Substitutions in a nanobody against a Flavobacterium MORN repeat protein

The starting design was a nanobody (VHH) modelled against a MORN repeat protein from Flavobacterium, lying mostly across the target's strands.

Target sequence: MSLKQSNKNRIDFQNIQFGDLDYGGSRQVLFNGNLFSGYVVYDRHKNGNVEIEIEYKNGSRAGWENRYNINGQLVNSCLTVGQTILEVYKYDDNGNLIEHRKIVEDVYYQEMVTRFQLD

Starting design: EVQLVESGGGVVQPGGSLRLSCAASGFTESPPVMYWYRQAAGIERELIAAINSSGTILYVDSVKGRFTISRDNSENTMYLQMNSLRAEDTGLYYCATLLMAGGGSPMEYWGQGTLVTVSS

The two are predicted to dock like this:
């Protein structure tokens, strides 16, 4: 199984602007005045490596939410749309997969992947 | 169990000040990002400020220059210093955090809110 998070644009948390509130109380994310698609890096380890990033599509939370250890290795990853978790991966500090669960039915999963163009 | 508890709300005159606190407990790791939200009657909750573990800060425009967010990582406590308060600042103030807990799920945790009333 492969995760696609490394192929997307990243911006740091301090560089975003907030737009209008959405239904759940989250603000839309903007970059340079435009709705942002890609990863927002919310925190970094002291060596500068990404610790936590969240994917947005057209300013809304949709896609992968990833946590990395200090060495840059992925340890947690969730595919989400809004507040709905579609799929979860967890790895140990050596990169071994220790949990993988598809949370929703296959039909719903494919519908969400298609509708929100998740990759 | 993860808990966030807000305190410091009250009634103040326009132009006054309040200092809110948010005490976080039950986390297995320090929260990476902590937020302040507010909710006025009949309106959706709105984000007003955020601070990450390294002290990087983001404010929405309506509070810039009047509010100061800070955190004490040694006590897992976040603060909001609110100065030059206006009637439109009235509402319930919530703290929240974004945490990817050990189950791999992204979780937002919310406090119960502390009421701020700025009487005209």
């Amino acid at each position: 199984m492969s995760l696609k998070q490394s192929n997307k644009n990243r911006i740091d948390f301090q560089n975003i602007q907030f737009g209008d509130l959405d239904y759940g109380g989250s603000r839309q994310v903007l970059f340079n005045g435009n709705l942002f698609s890609g990863y927002v890096v919310y925190d970094r380890h002291k060596n500068g490596n990404v610790e936590i990033e969240i994917e947005y599509k057209n300013g809304s939370r949709a896609g992968w939410e990833n946590r990395y250890n200090i060495n840059g290795q992925l340890v947690n990853s969730c595919l989400t749309v809004g507040q709905t978790i579609l799929e979860v991966y967890k790895y140990d500090d050596n990169g071994n997969l220790i949990e993988h669960r598809k949370i929703v039915e296959d039909v719903y999963y494919q519908e969400m992947v298609t509708r929100f163009q998740l990759d | 169990e993860v808990q966030l508890v807000e305190s410091g709300g009250g009634v103040v005159q326009p132009g006054g000040s309040l200092r809110l606190s948010c005490a976080a407990s039950g986390f297995t790791e320090s929260p990476p990002v902590m937020y302040w939200y507010r909710q006025a009657a009949g309106i959706e909750r709105e984000l007003i400020a955020a601070i990450n573990s390294s002290g990087t800060i983001l404010y929405v425009d309506s509070v810039k220059g009047r509010f100061t967010i800070s955190r004490d990582n040694s006590e897992n406590t976040m603060y909001l210093q609110m100065n030059s308060l206006r009637a439109e600042d009235t509402g319930l103030y919530y703290c929240a955090t974004l945490l990817m807990a050990g189950g791999g799920s992204p979780m937002e945790y919310w406090g119960q809110g502390t009421l701020v009333t700025v009487s005209s």

All structures and outcomes here were computed, not measured, with each effect judged by comparing predicted interfaces. Numbering is sequential along each chain and follows no antibody scheme.

In the binder's CDR1, Glu29 formed a salt bridge with target Arg67, while Pro32 and Val33 covered target Tyr42, Asp43 and Ile52. In CDR2, Asn52 and Ser53 hydrogen-bonded to the target's Tyr42 backbone and Asp43 respectively, and Thr56 and Leu58 lay against target Phe13. CDR3 placed Leu98 on target Ile54, Met100 and Pro106 by target Glu65, and Glu108 in a salt bridge with target Arg61. The framework reached target Phe18, Leu21 and Arg27. This design served as the first running best.

Step 1. A50F, in CDR2, greatly reduced predicted binding. Ala50 had only grazed target Phe13, and with phenylalanine there the complex could not be modelled with confidence. There may have been too little room for an aromatic ring. The starting design was retained.

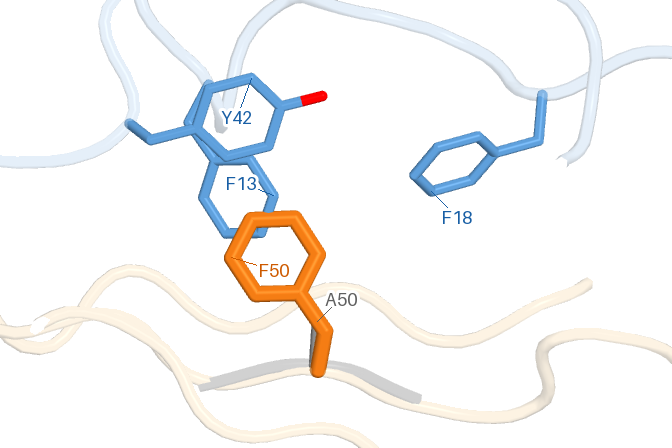
A50F laid onto the earlier pose, with the old side chain gray, the new one orange, and target Phe13, Phe18 and Tyr42 blue. These views use one predicted model apiece and draw its polar contacts as dashes; the discussion ignores those that don't recur across predictions.

Step 2. With N52P, also in CDR2, predicted affinity decreased sharply. Asn52 had hydrogen-bonded to the backbone of target Tyr42 and rested against Asp43. The variant gave no reliable pose and was dropped. Proline cannot donate a hydrogen bond and constrains the backbone, either of which could have contributed.

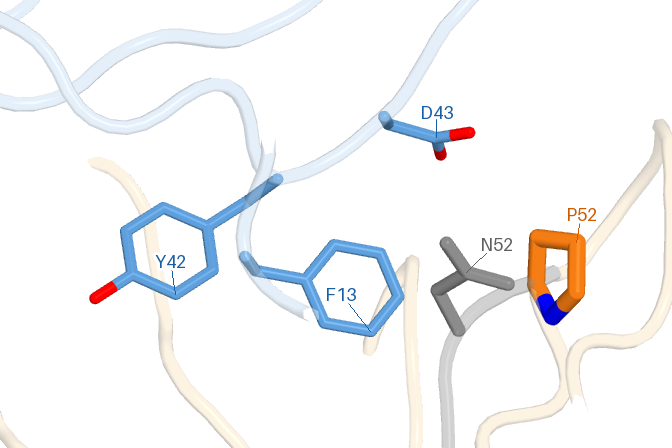
N52P beside target Phe13, Tyr42 and Asp43.

Step 3. P32V/P106A outperformed the starting design in silico by a wide margin and became the running best. In CDR1, Val32 kept proline's contact with target Ile52 and exchanged Asp43 for Tyr42, a more natural partner for a nonpolar side chain. In CDR3, Pro106 had leaned on target Glu65 and Ile85, whereas Ala106 hydrogen-bonded through its backbone to target Arg61 and Glu65. Removing proline frees a backbone NH, which plausibly helped. Binder Ser54 also gained bonds to target Asp43 and the Arg44 backbone, while some other contacts lapsed. The benefit could not be assigned to either substitution alone.

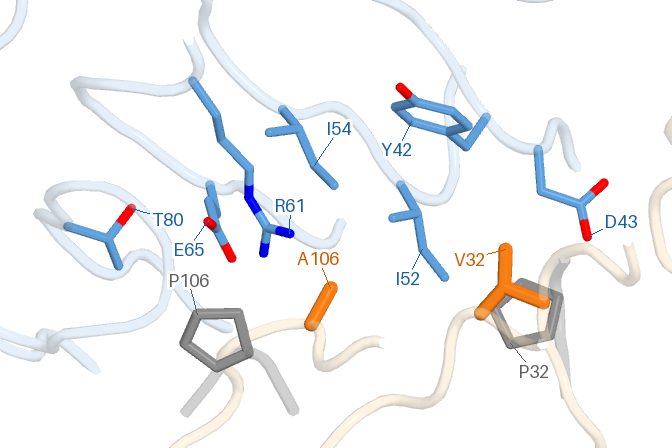
P32V/P106A with target Tyr42, Asp43, Ile52, Arg61 and Glu65.

Step 4. N52R/L98V greatly underperformed the running best in silico. Asn52 had been hydrogen-bonded to target Asp43 and the Tyr42 backbone, and Leu98 in CDR3 had touched Tyr42. No dependable pose emerged for the variant. Arginine may have been too long despite the nearby acid, or valine too short.

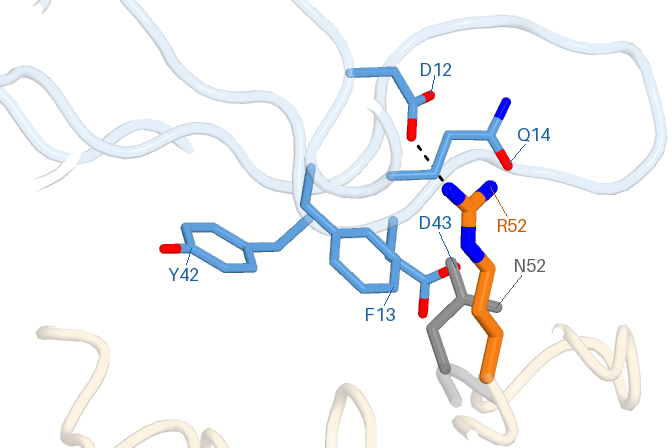
N52R near target Phe13, Tyr42 and Asp43.

Step 5. G103M/A106Q, both in CDR3, left predicted binding essentially unchanged and was not kept. The pose shifted, with Met103 only brushing target Arg67 and Gln106 brushing target Gln83. Position 106 lost its backbone bonds to target Arg61 and Glu65, but binder Leu99 and Ala101 took up those partners, which may have compensated.

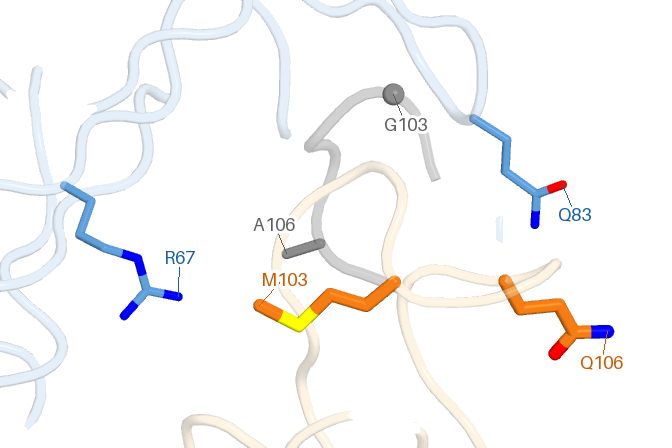
G103M/A106Q with target Arg67 and Gln83, the old binder laid onto the new pose.

Step 6. T56V/M107T performed about as well as the running best in silico and did not replace it. In CDR2, Val56 sat on target Phe13 and Gln14 as the similarly shaped threonine had, suggesting that the hydroxyl was dispensable. In CDR3, Thr107 gave up methionine's contact with target Gln83 at no evident net cost.

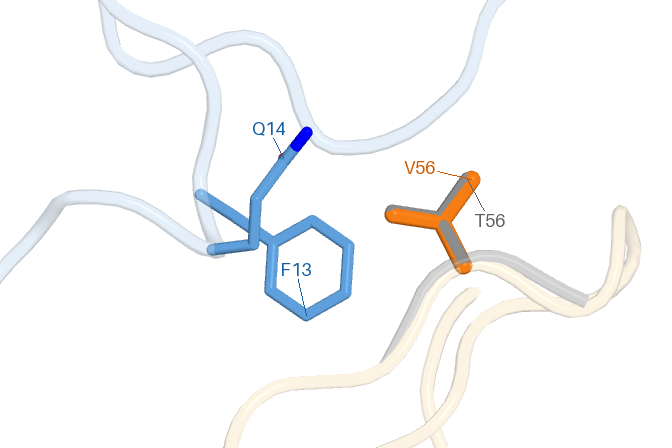
T56V against target Phe13 and Gln14.

Step 7. M100Y improved predicted binding and was carried forward. Met100 in CDR3 had rested on target Ile52 and Arg67, while Tyr100 lay against target Glu65 and Arg67 and hydrogen-bonded to both. A flat ring with a polar tip probably suited this charged patch better than methionine did. Nearby, binder Ser105 and Met107 gained contacts with target Cys78 and Ile85 respectively.

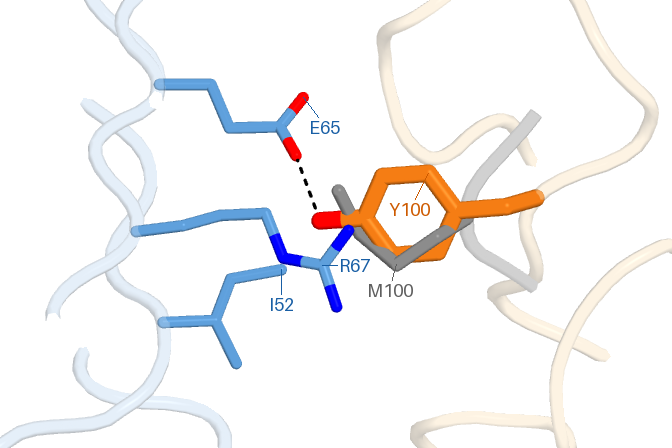
M100Y among target Ile52, Glu65 and Arg67.

Step 8. Predicted affinity decreased steeply with Y35F/Y100R. Arg100 still touched target Arg67, but it lost tyrosine's hydrogen bonds and brought like charges together. In CDR1, Phe35 lacked the faint contact Tyr35 had made with target Phe18 and Tyr42. Charge repulsion was a likely cause, although a cost from Y35F could not be excluded.

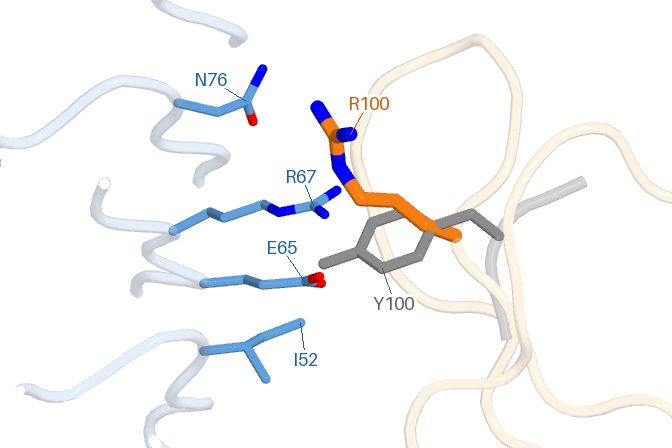
Y100R with target Ile52, Glu65, Arg67 and Asn76.

Step 9. L58Q/E108N reduced predicted binding. In CDR2, Gln58 stayed on target Phe13 and bonded to its backbone, but lost leucine's contact with target Gln14. In CDR3, Asn108 kept a backbone bond to target Gln83 and added a hydrogen bond to Ser26. Binder Leu98, meanwhile, came away from target Ile54. The new polar contacts may not have repaid the lost packing or charge.

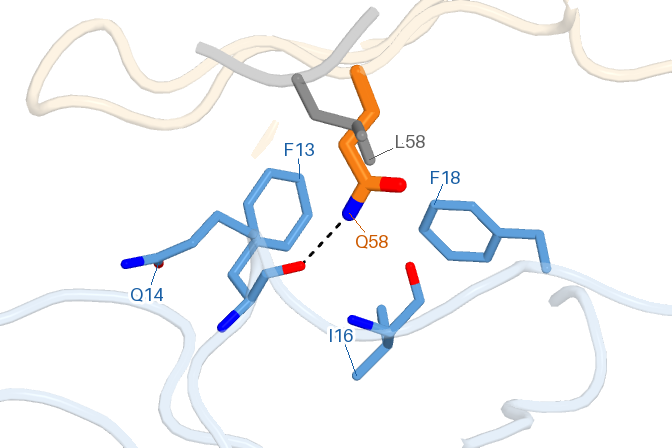
L58Q beside target Phe13, Gln14, Ile16 and Phe18.

Step 10. Predicted binding was about the same with S105R/M107E in CDR3, so the running best stood. Ser105 had hydrogen-bonded to target Arg61 and Glu65. Arg105 instead spread over target Thr80, Gln83 and Ile85 and bonded to the Gly82 backbone, but carried its positive charge close to Arg61. Glu107 retained little of methionine's contact with target Gln83 and Ile85. Gains and losses appeared to cancel.

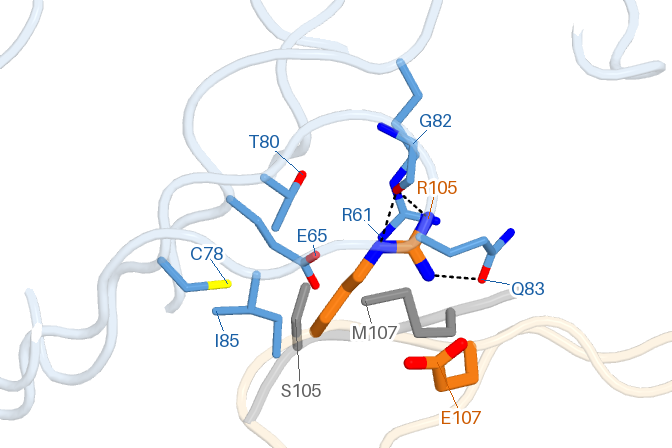
S105R/M107E with target Arg61, Thr80, Gly82, Gln83 and Ile85.

Step 11. L99A/S105I, again in CDR3, increased predicted affinity, and both substitutions entered the running best. Ile105 gave up serine's hydrogen bonds, kept its contacts with target Cys78 and Ile85, and extended the packing to Glu65, Thr80 and Gln83. A branched hydrophobic side chain plausibly covered this surface better. Position 99 had no lasting target contact before or after, though an effect on loop shape remained possible.

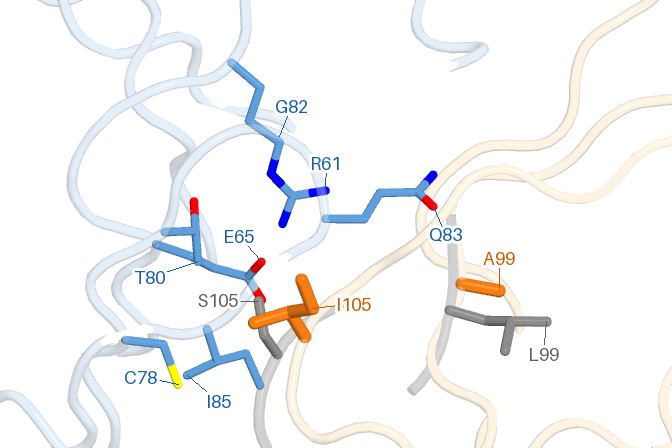
L99A/S105I with target Glu65, Cys78, Thr80, Gln83 and Ile85.

Step 12. L58S made no appreciable difference to predicted binding and was not adopted. Serine touched target Gln14 just as leucine had, suggesting that this CDR2 position did not need a large hydrophobic side chain.

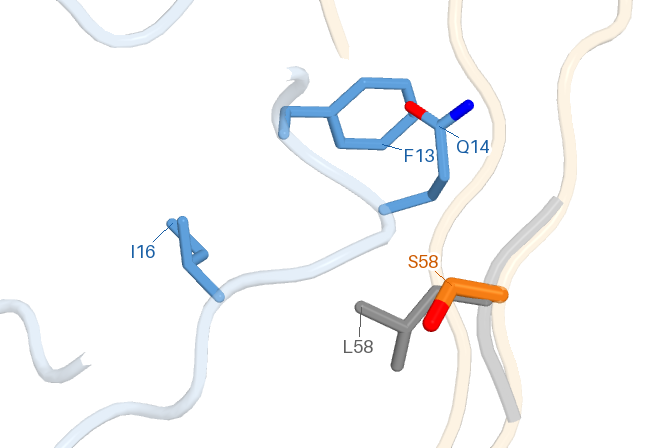
L58S near target Phe13, Gln14 and Ile16.

Step 13. L58P roughly matched the running best in silico and was set aside. Pro58 reached target Phe13 and Phe18 as well as Gln14, and the framework gained contacts with target Phe18 and Arg27. However, binder Asn52 lost its bond to target Asp43, and Leu98 left target Ile54, perhaps offsetting those gains.

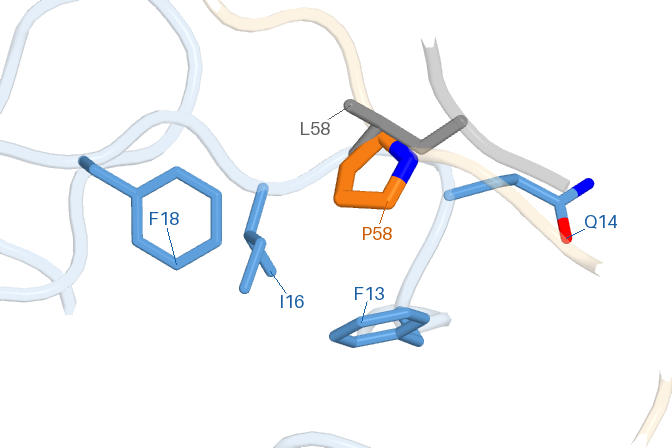
L58P alongside target Phe13, Gln14, Ile16 and Phe18.

Step 14. Predicted binding was greatly reduced by S54H/L98W. In CDR2, His54 preserved serine's bond to target Asp43 and also bonded to the Arg44 backbone. Trp98 stayed on target Ile54 but traded Tyr42 for Arg61. Binder Val32 also lost target Tyr42, and Tyr100 lost target Glu65. This pattern suggested that the bulky tryptophan disturbed its surroundings, though it was not tested alone.

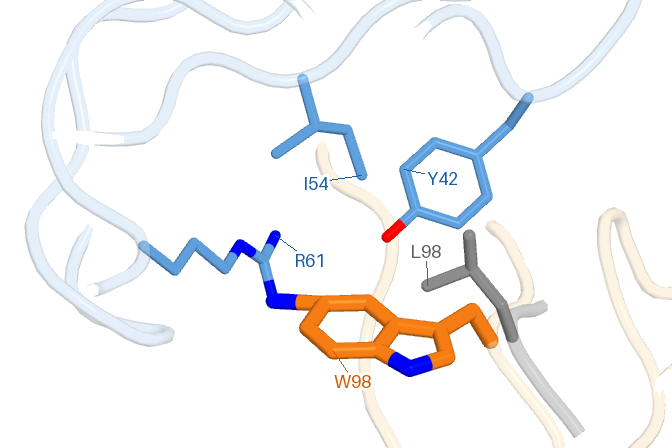
L98W among target Tyr42, Ile54 and Arg61.

Step 15. With S53I, in CDR2, predicted affinity held roughly level and the running best was retained. Serine's hydrogen bond to target Asp43 gave way to a glancing contact. Binder Asn52 and Ser54 still engaged that acid, and Ser54 gained a bond to the target's Arg44 backbone, which may explain the tolerance.

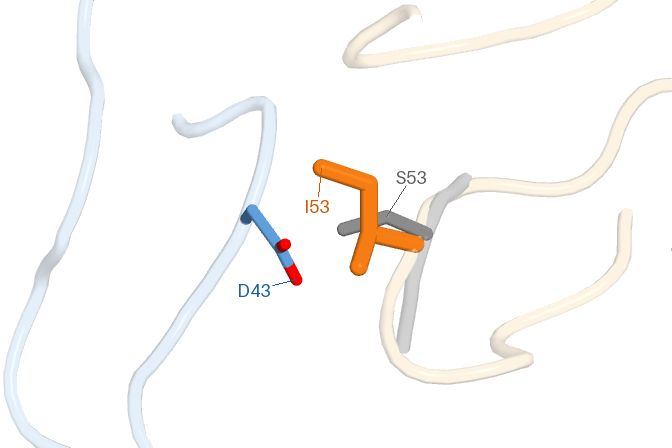
S53I next to target Asp43.

Step 16. L98Q underperformed in silico by a large margin. Leu98 had spanned target Tyr42 and Ile54, whereas Gln98 touched only Tyr42. Placing a polar amide against this hydrophobic patch was probably costly. As a lone substitution, it showed that the position mattered, consistent with the paired changes in steps 4 and 14.

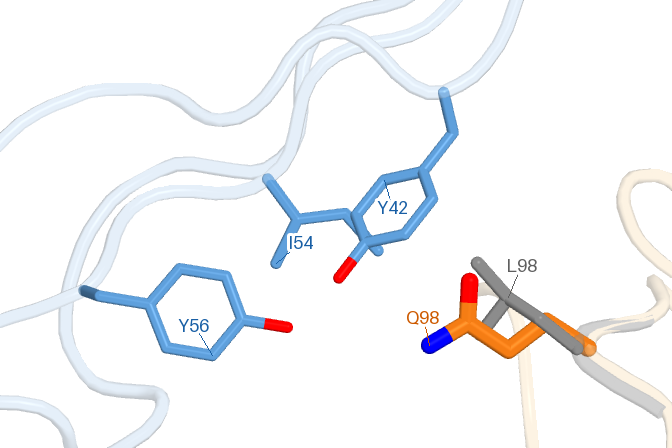
L98Q with target Tyr42, Ile54 and Tyr56.

Step 17. T56Y/L58W, both in CDR2, decreased predicted affinity. Thr56 had sat against target Phe13 and Gln14, but the binder's new tyrosine only skimmed them and Arg44. Trp58 reached just target Gln14, as leucine had. The larger rings seemed to fit this short target helix poorly, although their separate effects were unresolved.

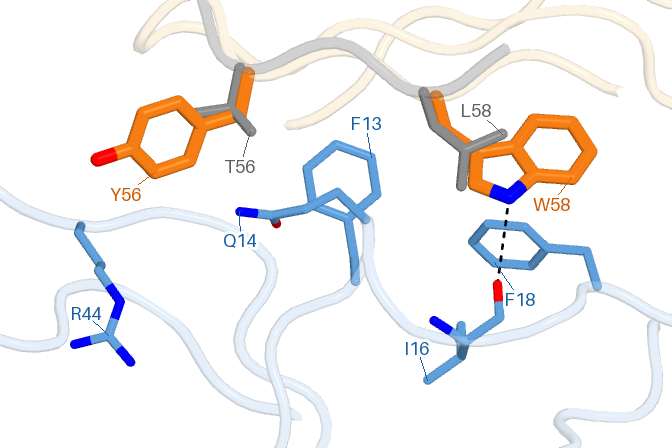
T56Y/L58W near target Phe13, Gln14, Phe18 and Arg44.

Step 18. E108R, in CDR3, reduced predicted binding. Glu108 had lightly touched target Gly25, Ser26 and Arg27, while Arg108 found no stable partner. Binder Val32 also lost target Ile52, and Tyr100 lost target Glu65. Reversing the charge near target Arg27 may have been unfavorable, but such faint direct contacts did not fully explain the result.

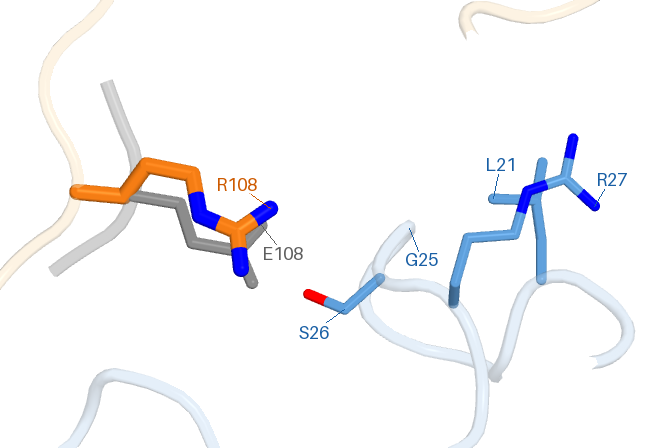
E108R beside target Leu21, Gly25, Ser26 and Arg27.

The best design overall came from step 11. It carried P32V/L99A/M100Y/S105I/P106A, far outperformed the starting design in silico, and had a confidently predicted interface.

Final design: EVQLVESGGGVVQPGGSLRLSCAASGFTESPVVMYWYRQAAGIERELIAAINSSGTILYVDSVKGRFTISRDNSENTMYLQMNSLRAEDTGLYYCATLAYAGGGIAMEYWGQGTLVTVSS

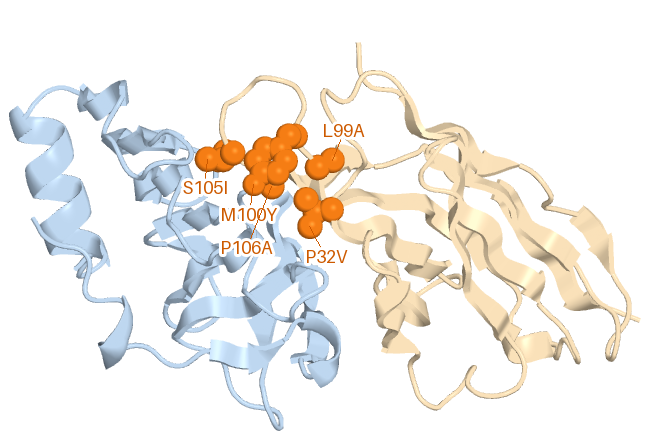
The final complex, with the target pale blue, the binder pale orange, and side chains that differ from the start as orange spheres.

Against this target, the predictions favor medium-sized nonpolar side chains around target Tyr42, Ile52 and Ile54, supplied by binder Val32, Val33 and, most clearly, Leu98. In CDR2 they favor a small residue at 50 and asparagine at 52, which bonds to target Asp43 and the Tyr42 backbone. In CDR3 they favor tyrosine at 100 against target Glu65 and Arg67. Isoleucine at 105, covering target Cys78, Thr80 and Ile85, and alanine at 106, with its backbone free to bond, also look suitable, though like Val32 they arrived in paired substitutions.

The predictions disfavor phenylalanine at binder position 50, proline at 52, glutamine at 98 and arginine at 108. Paired changes also caution against arginine at 52 or 100, a smaller or much larger residue at 98, and large aromatics at both 56 and 58. Positions 53 and 58 tolerated single substitutions and appear to offer room for variation without loss of predicted binding.